A histidine on a helix, with a glutamate next to it and two more histidines on nearby loops, marks this site on a CBS domain-containing protein from Neobacillus cucumis. The binder is a nanobody, numbered sequentially rather than by an antibody scheme. All structures and binding effects here are computed, not measured.

Target: MTTVQDIMSKDVKVCTLHEPVTAAAKIMRDINCGSVPVCEDKKVVGMITDRDIVLNCVADEKNCSSIHCHEIMTSEVITCSPETDAHECARMMSENQIRRIPVVQNGELVGMCAIGDLATVDIHINEAGDALSHISQSLQ

Starting nanobody: QVQLVESGGGLVQAGGSLRLSCAASGFISNIYLMAWYRQAPGKEREWVAAIIVLSGSIKYADSVKGRFTISRDNAKNTVYLQMNSLKPEDTAVYYCYVLSRNPYWGQGTQVTVSA

Backbone model:
């Protein structure tokens, strides 16, 4: 059984509640991702997506450097644990239509599992894993 | 339906002081952040001061640093803004903001600073 701990990234780029939205956007550009966790003291308190920024800042012609992450983030965050089975994590991504899931242990952020991490998992992963591997290659 | 209610606004002369209070009509659990915003006529609402509850950090906008002090009463989930050395440019409606799983906004209290 491959767990999330076996495949997750431990160097997680995050923003904080009071950082400007542009800080999240720069992380997205720098690591080529569409979502960034919002954290305080290692606790995940929200997620910011490129869609959130477009719809809630850019479309309203707001100054994104003066808007803080907590103002546009989604506070209902899908997370998993280090012990979560990799197939279950893949199912969670598919069901919630997300490509990155924060990994939380004892209330603290310990990693990030991305769809690309699942694509590199052992070829013995079932059909759901094969589909995610194909999707990851096409989306990155 | 929890509501935030601000009080303590009013008319004051430049150089004066006011203390704003914000109280919730009910219980709010797991508060992440408490803040004050303000909106002057014809301007966008702007952030003034914040307490990051999880870390204990306190932040101020540059325009109010050294003059305003944000504080809270943990037992009551009440947030305060002590405003000293007030200037006419501080004239605005001041809004209380509390973030937990959901954001909560007060209806605002008017602060008017006369020259």
């Amino acid at each position: 059984m491959t767990t999330v701990q076996d495949i997750m990234s431990k160097d997680v780029k995050v923003c904080t509640l009071h950082e400007p939205v542009t800080a999240a956007a720069k992380i997205m550009r720098d690591i080529n991702c569409g979502s960034v966790p919002v954290c305080e003291d290692k606790k995940v308190v929200g997620m910011i997506t490129d869609r959130d920024i477009v719809l809630n800042c850019v479309a309203d012609e707001k100054n994104c450097s003066s808007i803080h992450c907590h103002e546009i983030m989604t506070s209902e965050v899908i997370t998993c644990s280090p012990e979560t089975d990799a197939h279950e994590c893949a199912r969670m991504m598919s069901e919630n239509q997300i490509r990155r899931i924060p990994v939380v242990q004892n209330g603290e952020l310990v990693g990030m599992c991305a769809i690309g991490d699942l694509a590199t998992v052992d070829i013995h992963i079932n059909e759901a894993g094969d589909a995610l591997s194909h999707i990851s290659q096409s989306l990155q | 339906q929890v509501q935030l209610v601000e009080s303590g606004g009013g008319l004051v002369q430049a150089g004066g002081s006011l203390r704003l209070s914000c109280a919730a009509s009910g219980f709010i659990s797991n508060i992440y952040l408490m803040a004050w915003y303000r909106q002057a006529p014809g301007k966008e609402r702007e952030w003034v001061a914040a307490i990051i509850v999880l870390s204990g950090s306190i932040k101020y906008a540059d325009s109010v640093k050294g003059r305003f002090t944000i504080s809270r009463d943990n037992a009551k989930n009440t947030v305060y803004l002590q405003m000293n050395s007030l200037k006419p440019e501080d004239t605005a409606v001041y809004y209380c903001y509390v973030l937990s799983r959901n954001p909560y906004w007060g209806q605002g209290t008017q602060v008017t600073v006369s020259a």

Mutations are always in the nanobody, and the residues they contact are the target's. Each design is compared with the baseline, the best so far.

## Design 1

Ser29 in CDR1 has no steady contact, and Ser55 in CDR2 grazes Glu40. Do Ser29Phe and Ser55Gly make a worse predicted binder?

Result: Yes, it is predicted to bind worse. No reliable pose emerges, so contacts cannot explain why, though glycine may loosen CDR2.

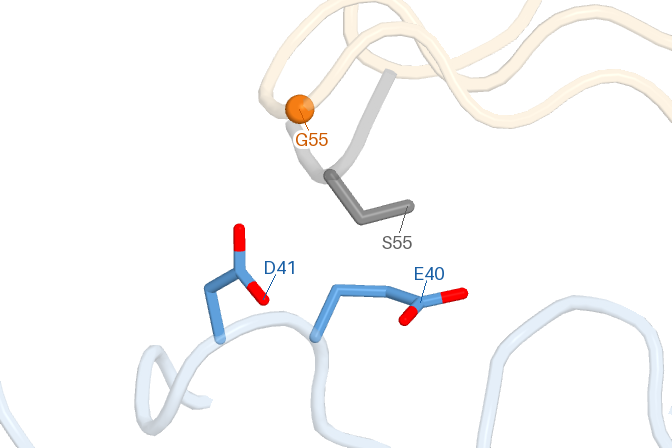
Ser55Gly overlaid on the baseline pose near Glu40 and Asp41, with old side chains gray, new ones orange and target residues blue. Dashes in these pictures mark polar contacts in a single prediction; the text follows the consensus of the predictions, so the two can differ.

## Design 2

In CDR2, Ile52 rests against His18 and Glu40, and Leu54 against Glu40. Do Ile52Tyr and Leu54Ile strengthen predicted binding?

Result: Yes, greatly, and both enter the baseline. Tyr52 lies against Leu17 and His18 and hydrogen-bonds to His18, while Ile54 touches Glu40 and Lys43. The binder's Ser55 gains a hydrogen bond to Glu40, and its Tyr97 loses one to His70. A ring with a polar tip plausibly suits this leucine and histidine pair, though either mutation could be responsible.

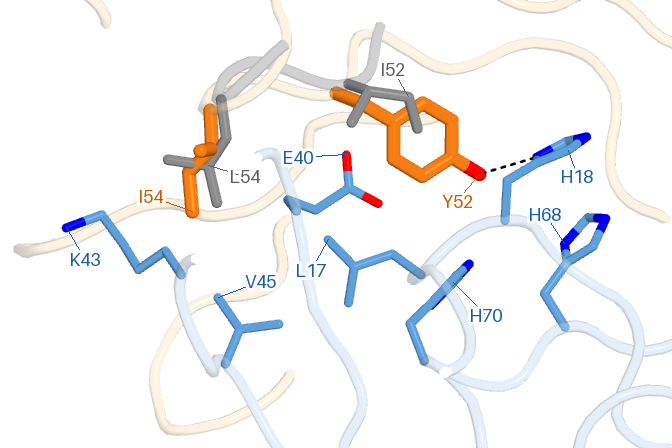
Ile52Tyr and Leu54Ile with Leu17, His18, Glu40 and Lys43.

## Design 3

Pro103 in CDR3 makes no lasting contact. Is Pro103Lys a predicted upgrade?

Result: Yes, it's an upgrade in the model, and it is kept. Lys103 hydrogen-bonds to the backbone of Glu71 and Met73, and the binder's Tyr97 regains its bond to His70. Lysine's long, positive side chain probably suits the backbone oxygens exposed where this helix ends.

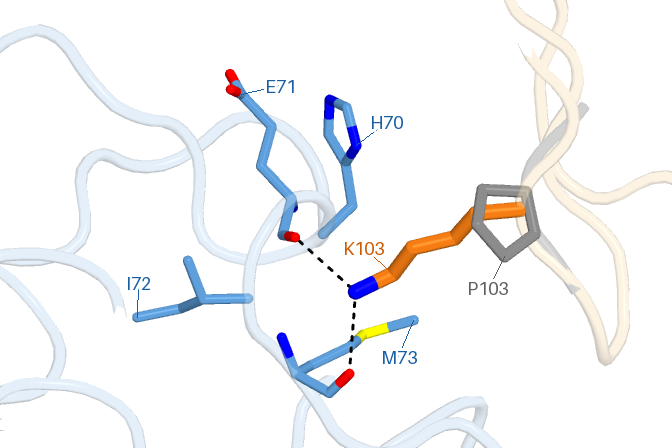
Pro103Lys beside Glu71, Ile72 and Met73.

## Design 4

Tyr32 in CDR1 leans on Val45, and Ser55 hydrogen-bonds to Glu40. Might Tyr32Leu with Ser55Thr be expected to bind more poorly?

Result: No; it should bind better, and it becomes the baseline. Leu32 keeps the Val45 contact, Thr55 nestles against Glu40 without the hydrogen bond, and the binder's Leu33 now reaches Leu17. A snugger nonpolar fit may outweigh the lost bond.

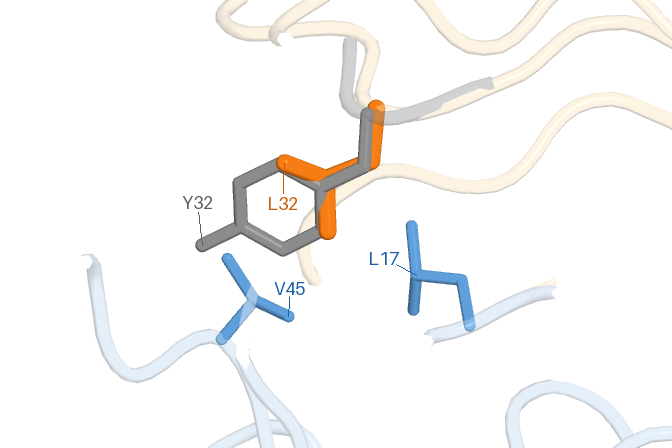
Tyr32Leu with Leu17 and Val45.

## Design 5

Leu33 in CDR1 touches Leu17 and His70, and Leu99 in CDR3 also meets His70. How does predicted affinity change with Leu33Met and Leu99Tyr?

Result: Predicted affinity falls sharply. The model cannot place the binder with confidence. Longer or bulkier side chains may crowd His70.

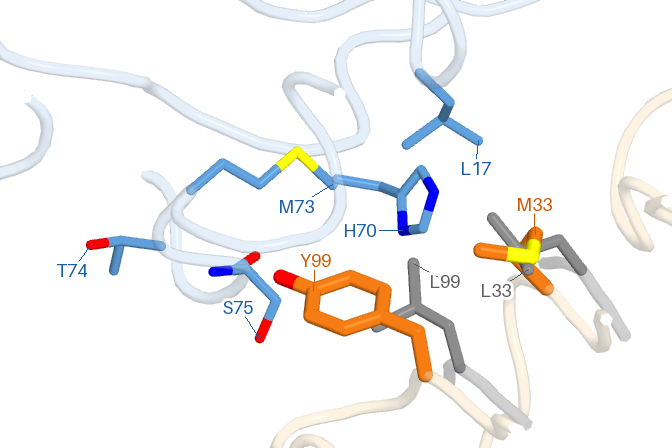
Leu33Met and Leu99Tyr near Leu17, His70 and Met73.

## Design 6

In CDR3, Tyr97 sits against His70 and hydrogen-bonds to it, while Ser100 brushes Ser75. Is the binder predicted to be worse after Tyr97Asp and Ser100Asp?

Result: Yes, it is predicted to bind far worse, with no dependable pose. Losing the ring and bringing negative charge near the target's Glu71 are both plausible causes.

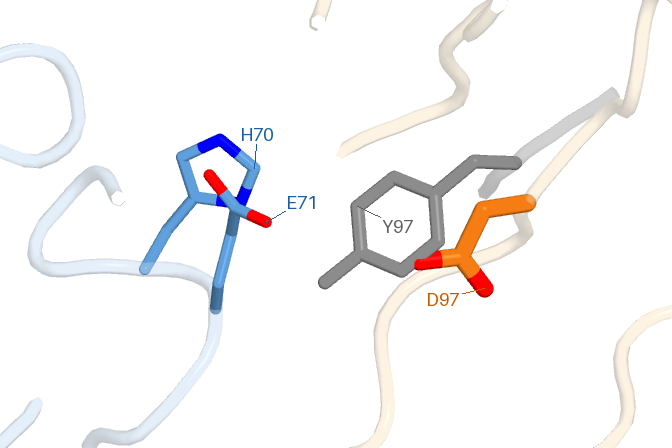
Tyr97Asp beside His70 and Glu71.

## Design 7

Tyr52 holds Leu17 and His18, Lys59 in CDR2 touches His18, and Leu99 touches His70. Do Tyr52Asn, Lys59Arg and Leu99Phe strengthen modelled binding?

Result: No, modelled binding gets much weaker, and the pose is uncertain. Both histidines have their partners changed at once, so the cause cannot be singled out.

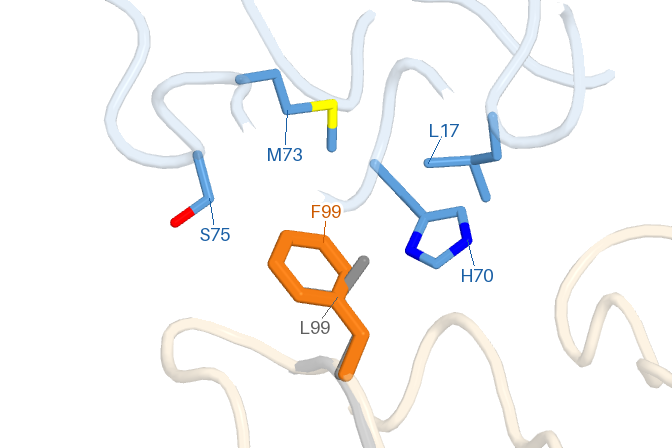
Leu99Phe among Leu17, His70, Met73 and Ser75.

## Design 8

Tyr52 bonds to His18, Thr55 rests on Glu40, and Arg101 in CDR3 forms a salt bridge with Glu76. Are Tyr52Ile, Thr55Gly and Arg101Asp a predicted upgrade?

Result: No, they're a large predicted downgrade, without a credible pose. Aspartate could repel Glu76, isoleucine cannot make the bond to His18, and glycine offers Glu40 no side chain.

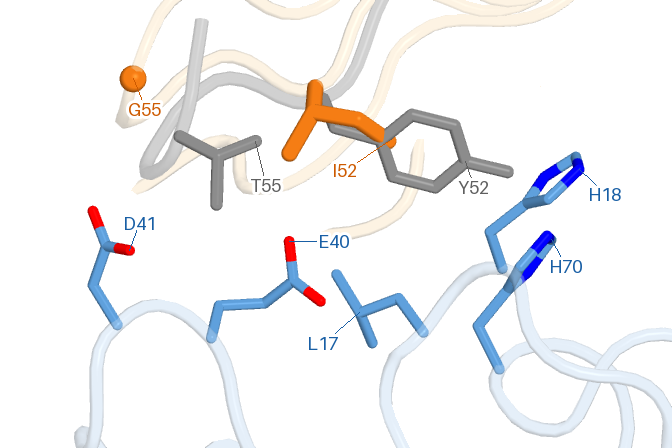
Tyr52Ile and Thr55Gly overlaid on the baseline pose near Leu17, His18 and Glu40.

## Design 9

Tyr97 and Leu99 both press against His70. Might Tyr97Ile with Leu99Ala be expected to bind more poorly?

Result: Yes, much poorer binding is expected. No trustworthy pose is found; the smaller pair may leave too much of His70 uncovered.

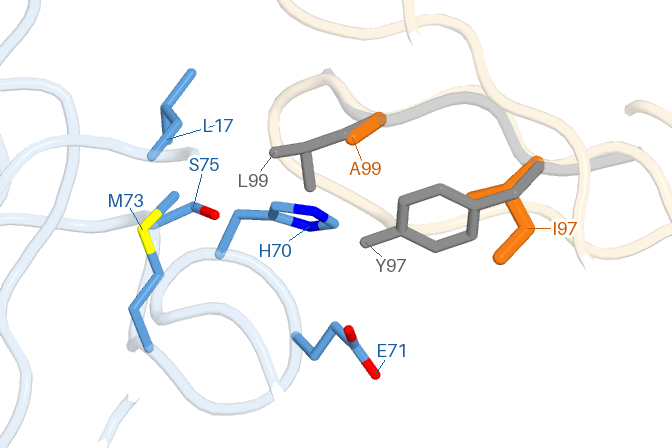
Tyr97Ile and Leu99Ala overlaid on the baseline pose near His70 and Glu71.

## Design 10

Tyr52 covers Leu17 and His18, and Leu99 contacts His70. What happens to predicted affinity with Tyr52Asp and Leu99Asp?

Result: Predicted affinity falls steeply, and the binder's placement is unclear. Burying carboxylates costs them their water, which probably makes them poor replacements for these packing residues.

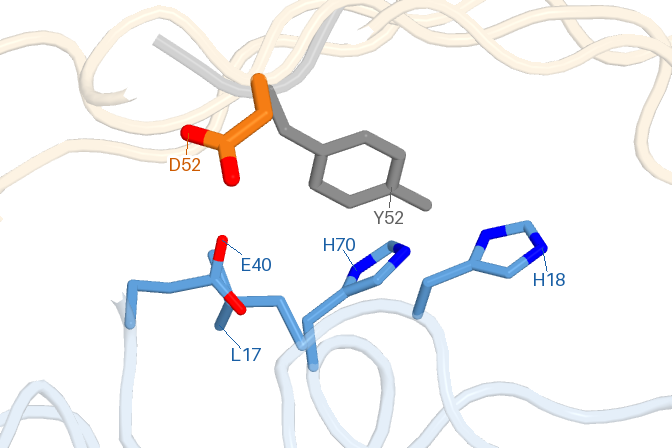
Tyr52Asp overlaid on the baseline pose near Leu17, His18 and Glu40.

## Design 11

Tyr52 hydrogen-bonds to His18, and Tyr97 to His70. Do Tyr52Phe and Tyr97Phe make a worse predicted binder?

Result: Yes, it is predicted to bind far worse, with no convincing pose. Only two hydroxyls are removed, which suggests that at least one matters.

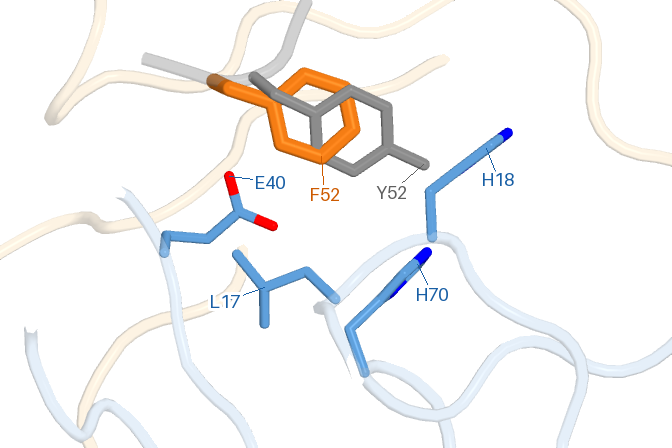
Tyr52Phe with Leu17, His18, Glu40 and His70.

## Design 12

Tyr52 and Tyr97 bond to His18 and His70 respectively, and Arg101 pairs with Glu76. Do Tyr52Thr, Tyr97Leu and Arg101Tyr strengthen predicted binding?

Result: No, predicted binding gets much weaker. Thr52 still touches Leu17 and His18 but makes no hydrogen bond, Leu97 loses steady contact, and Tyr101 replaces the salt bridge with a hydrogen bond. In the framework, Tyr37 stops packing against Glu71 and Trp47 against His18, while Ile54 leaves Lys43. New bonds from Thr55 to Glu40 and from the Ser57 backbone to His18 apparently cannot compensate.

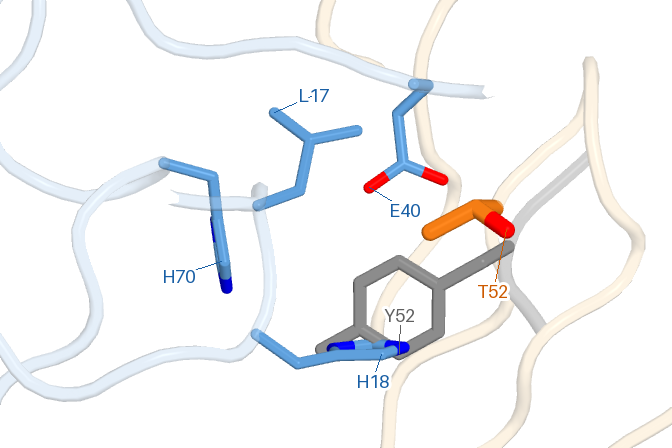
Tyr52Thr with Leu17, His18, Glu40 and His70.

## Design 13

Leu33 spans Leu17 and His70, and Tyr52 meets Leu17 and His18. Are Leu33Val and Tyr52Asp a predicted upgrade?

Result: No, they're a steep predicted downgrade, and no pose can be trusted. Both shrink the surface offered to Leu17, and aspartate also puts a charge beside it.

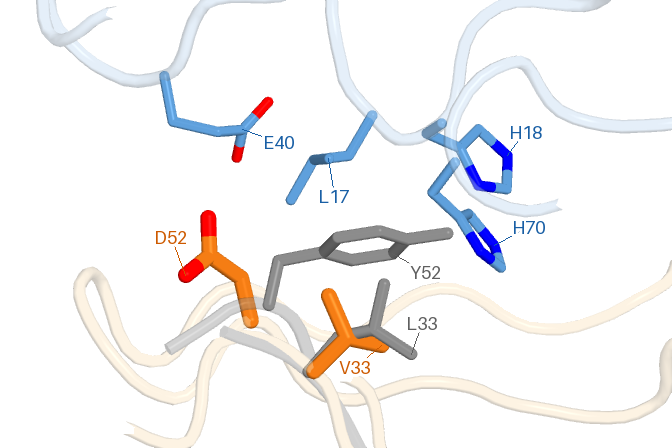
Leu33Val and Tyr52Asp overlaid on the baseline pose near Leu17, His18 and His70.

## Design 14

Ser100 only skims Ser75. Might the Ser100Gln variant be expected to bind more poorly?

Result: No; binding should be similar, so the baseline stays. Gln100 is just as marginal, probably facing mostly solvent. A new backbone hydrogen bond from Arg101 to Ser75 brings no clear benefit.

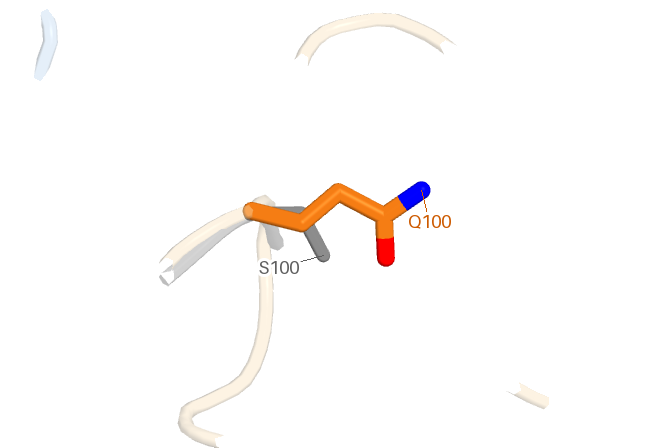
Ser100Gln, with no target residue near enough to draw.

## Design 15

Leu33, Tyr97 and Leu99 all contact His70, Tyr97 with a hydrogen bond. How does predicted affinity respond to Leu33Val, Tyr97Phe and Leu99Val?

Result: Predicted affinity rises, and all three join the baseline. Val33 keeps Leu17 and His70, Phe97 lies against His70 and Glu71, and Val99 makes only glancing contacts. The binder's Tyr37 and Tyr52 now hydrogen-bond to His70, although Lys103 loses its bond to Glu71.

Trimming these side chains may let His70 settle against new partners. In hindsight, this points toward position 52 as the trouble in designs 11 and 13, though the accompanying mutations differ.

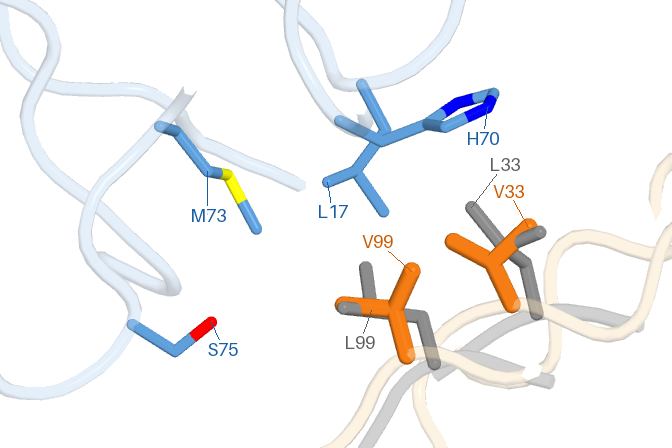
Leu33Val and Leu99Val with Leu17, His70, Met73 and Ser75.

## Design 16

Val33 touches Leu17 and His70, Tyr52 bonds to His18 and His70, and Lys59 rests on His18. Do Val33Tyr, Tyr52Thr and Lys59Thr make a worse predicted binder?

Result: Yes, it is predicted to bind far worse, and no firm pose remains. Threonine at 52 is probably too short to bridge the histidines, and Tyr33 may crowd them.

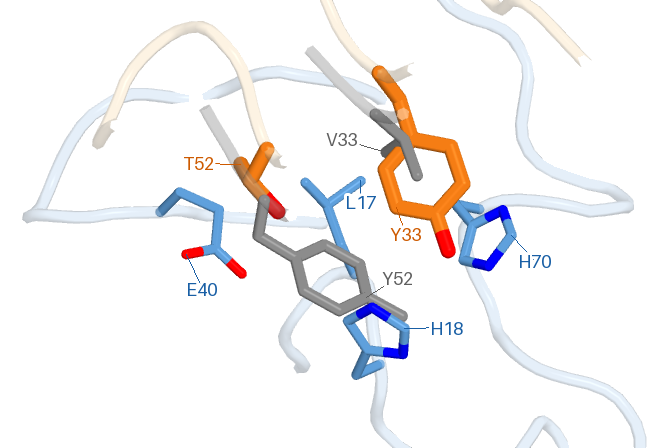
Val33Tyr and Tyr52Thr near Leu17, His18 and His70.

## What this target wants

The best is design 15, which carries Tyr32Leu, Leu33Val, Ile52Tyr, Leu54Ile, Ser55Thr, Tyr97Phe, Leu99Val and Pro103Lys. It has a confidently modelled interface and is predicted to bind far better than the start.

Final nanobody: QVQLVESGGGLVQAGGSLRLSCAASGFISNILVMAWYRQAPGKEREWVAAIYVITGSIKYADSVKGRFTISRDNAKNTVYLQMNSLKPEDTAVYYCFVVSRNKYWGQGTQVTVSA

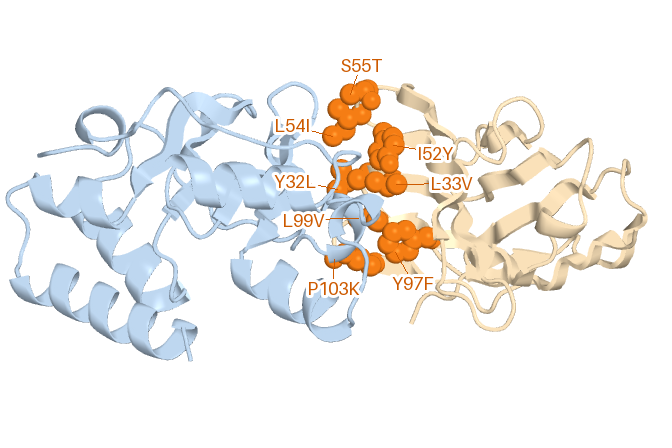
The final complex, with the target pale blue, the binder pale orange and side chains that differ from the start as orange spheres.

The predictions favor a binder that surrounds the target's histidines. Tyrosine at 52 bonds to both His18 and His70, an aromatic ring at 97 covers His70, and modest aliphatic residues suit 33 and 99. The binder's Tyr37 holds His70 and Glu71, while its Trp47 and Lys59 flank His18.

Around this core, the predictions favor leucine at 32 against Val45, and isoleucine at 54 and threonine at 55 against Glu40. They also favor arginine at 101 facing Glu76, and lysine at 103 reaching the backbone of Met73, the only gain traced to a single mutation.

They disfavor replacing Tyr52, losing the ring at 97, bulk at 33 or 99, glycine at 55, and aspartate at contact positions. These changes all came in combinations, so the part each plays is an inference.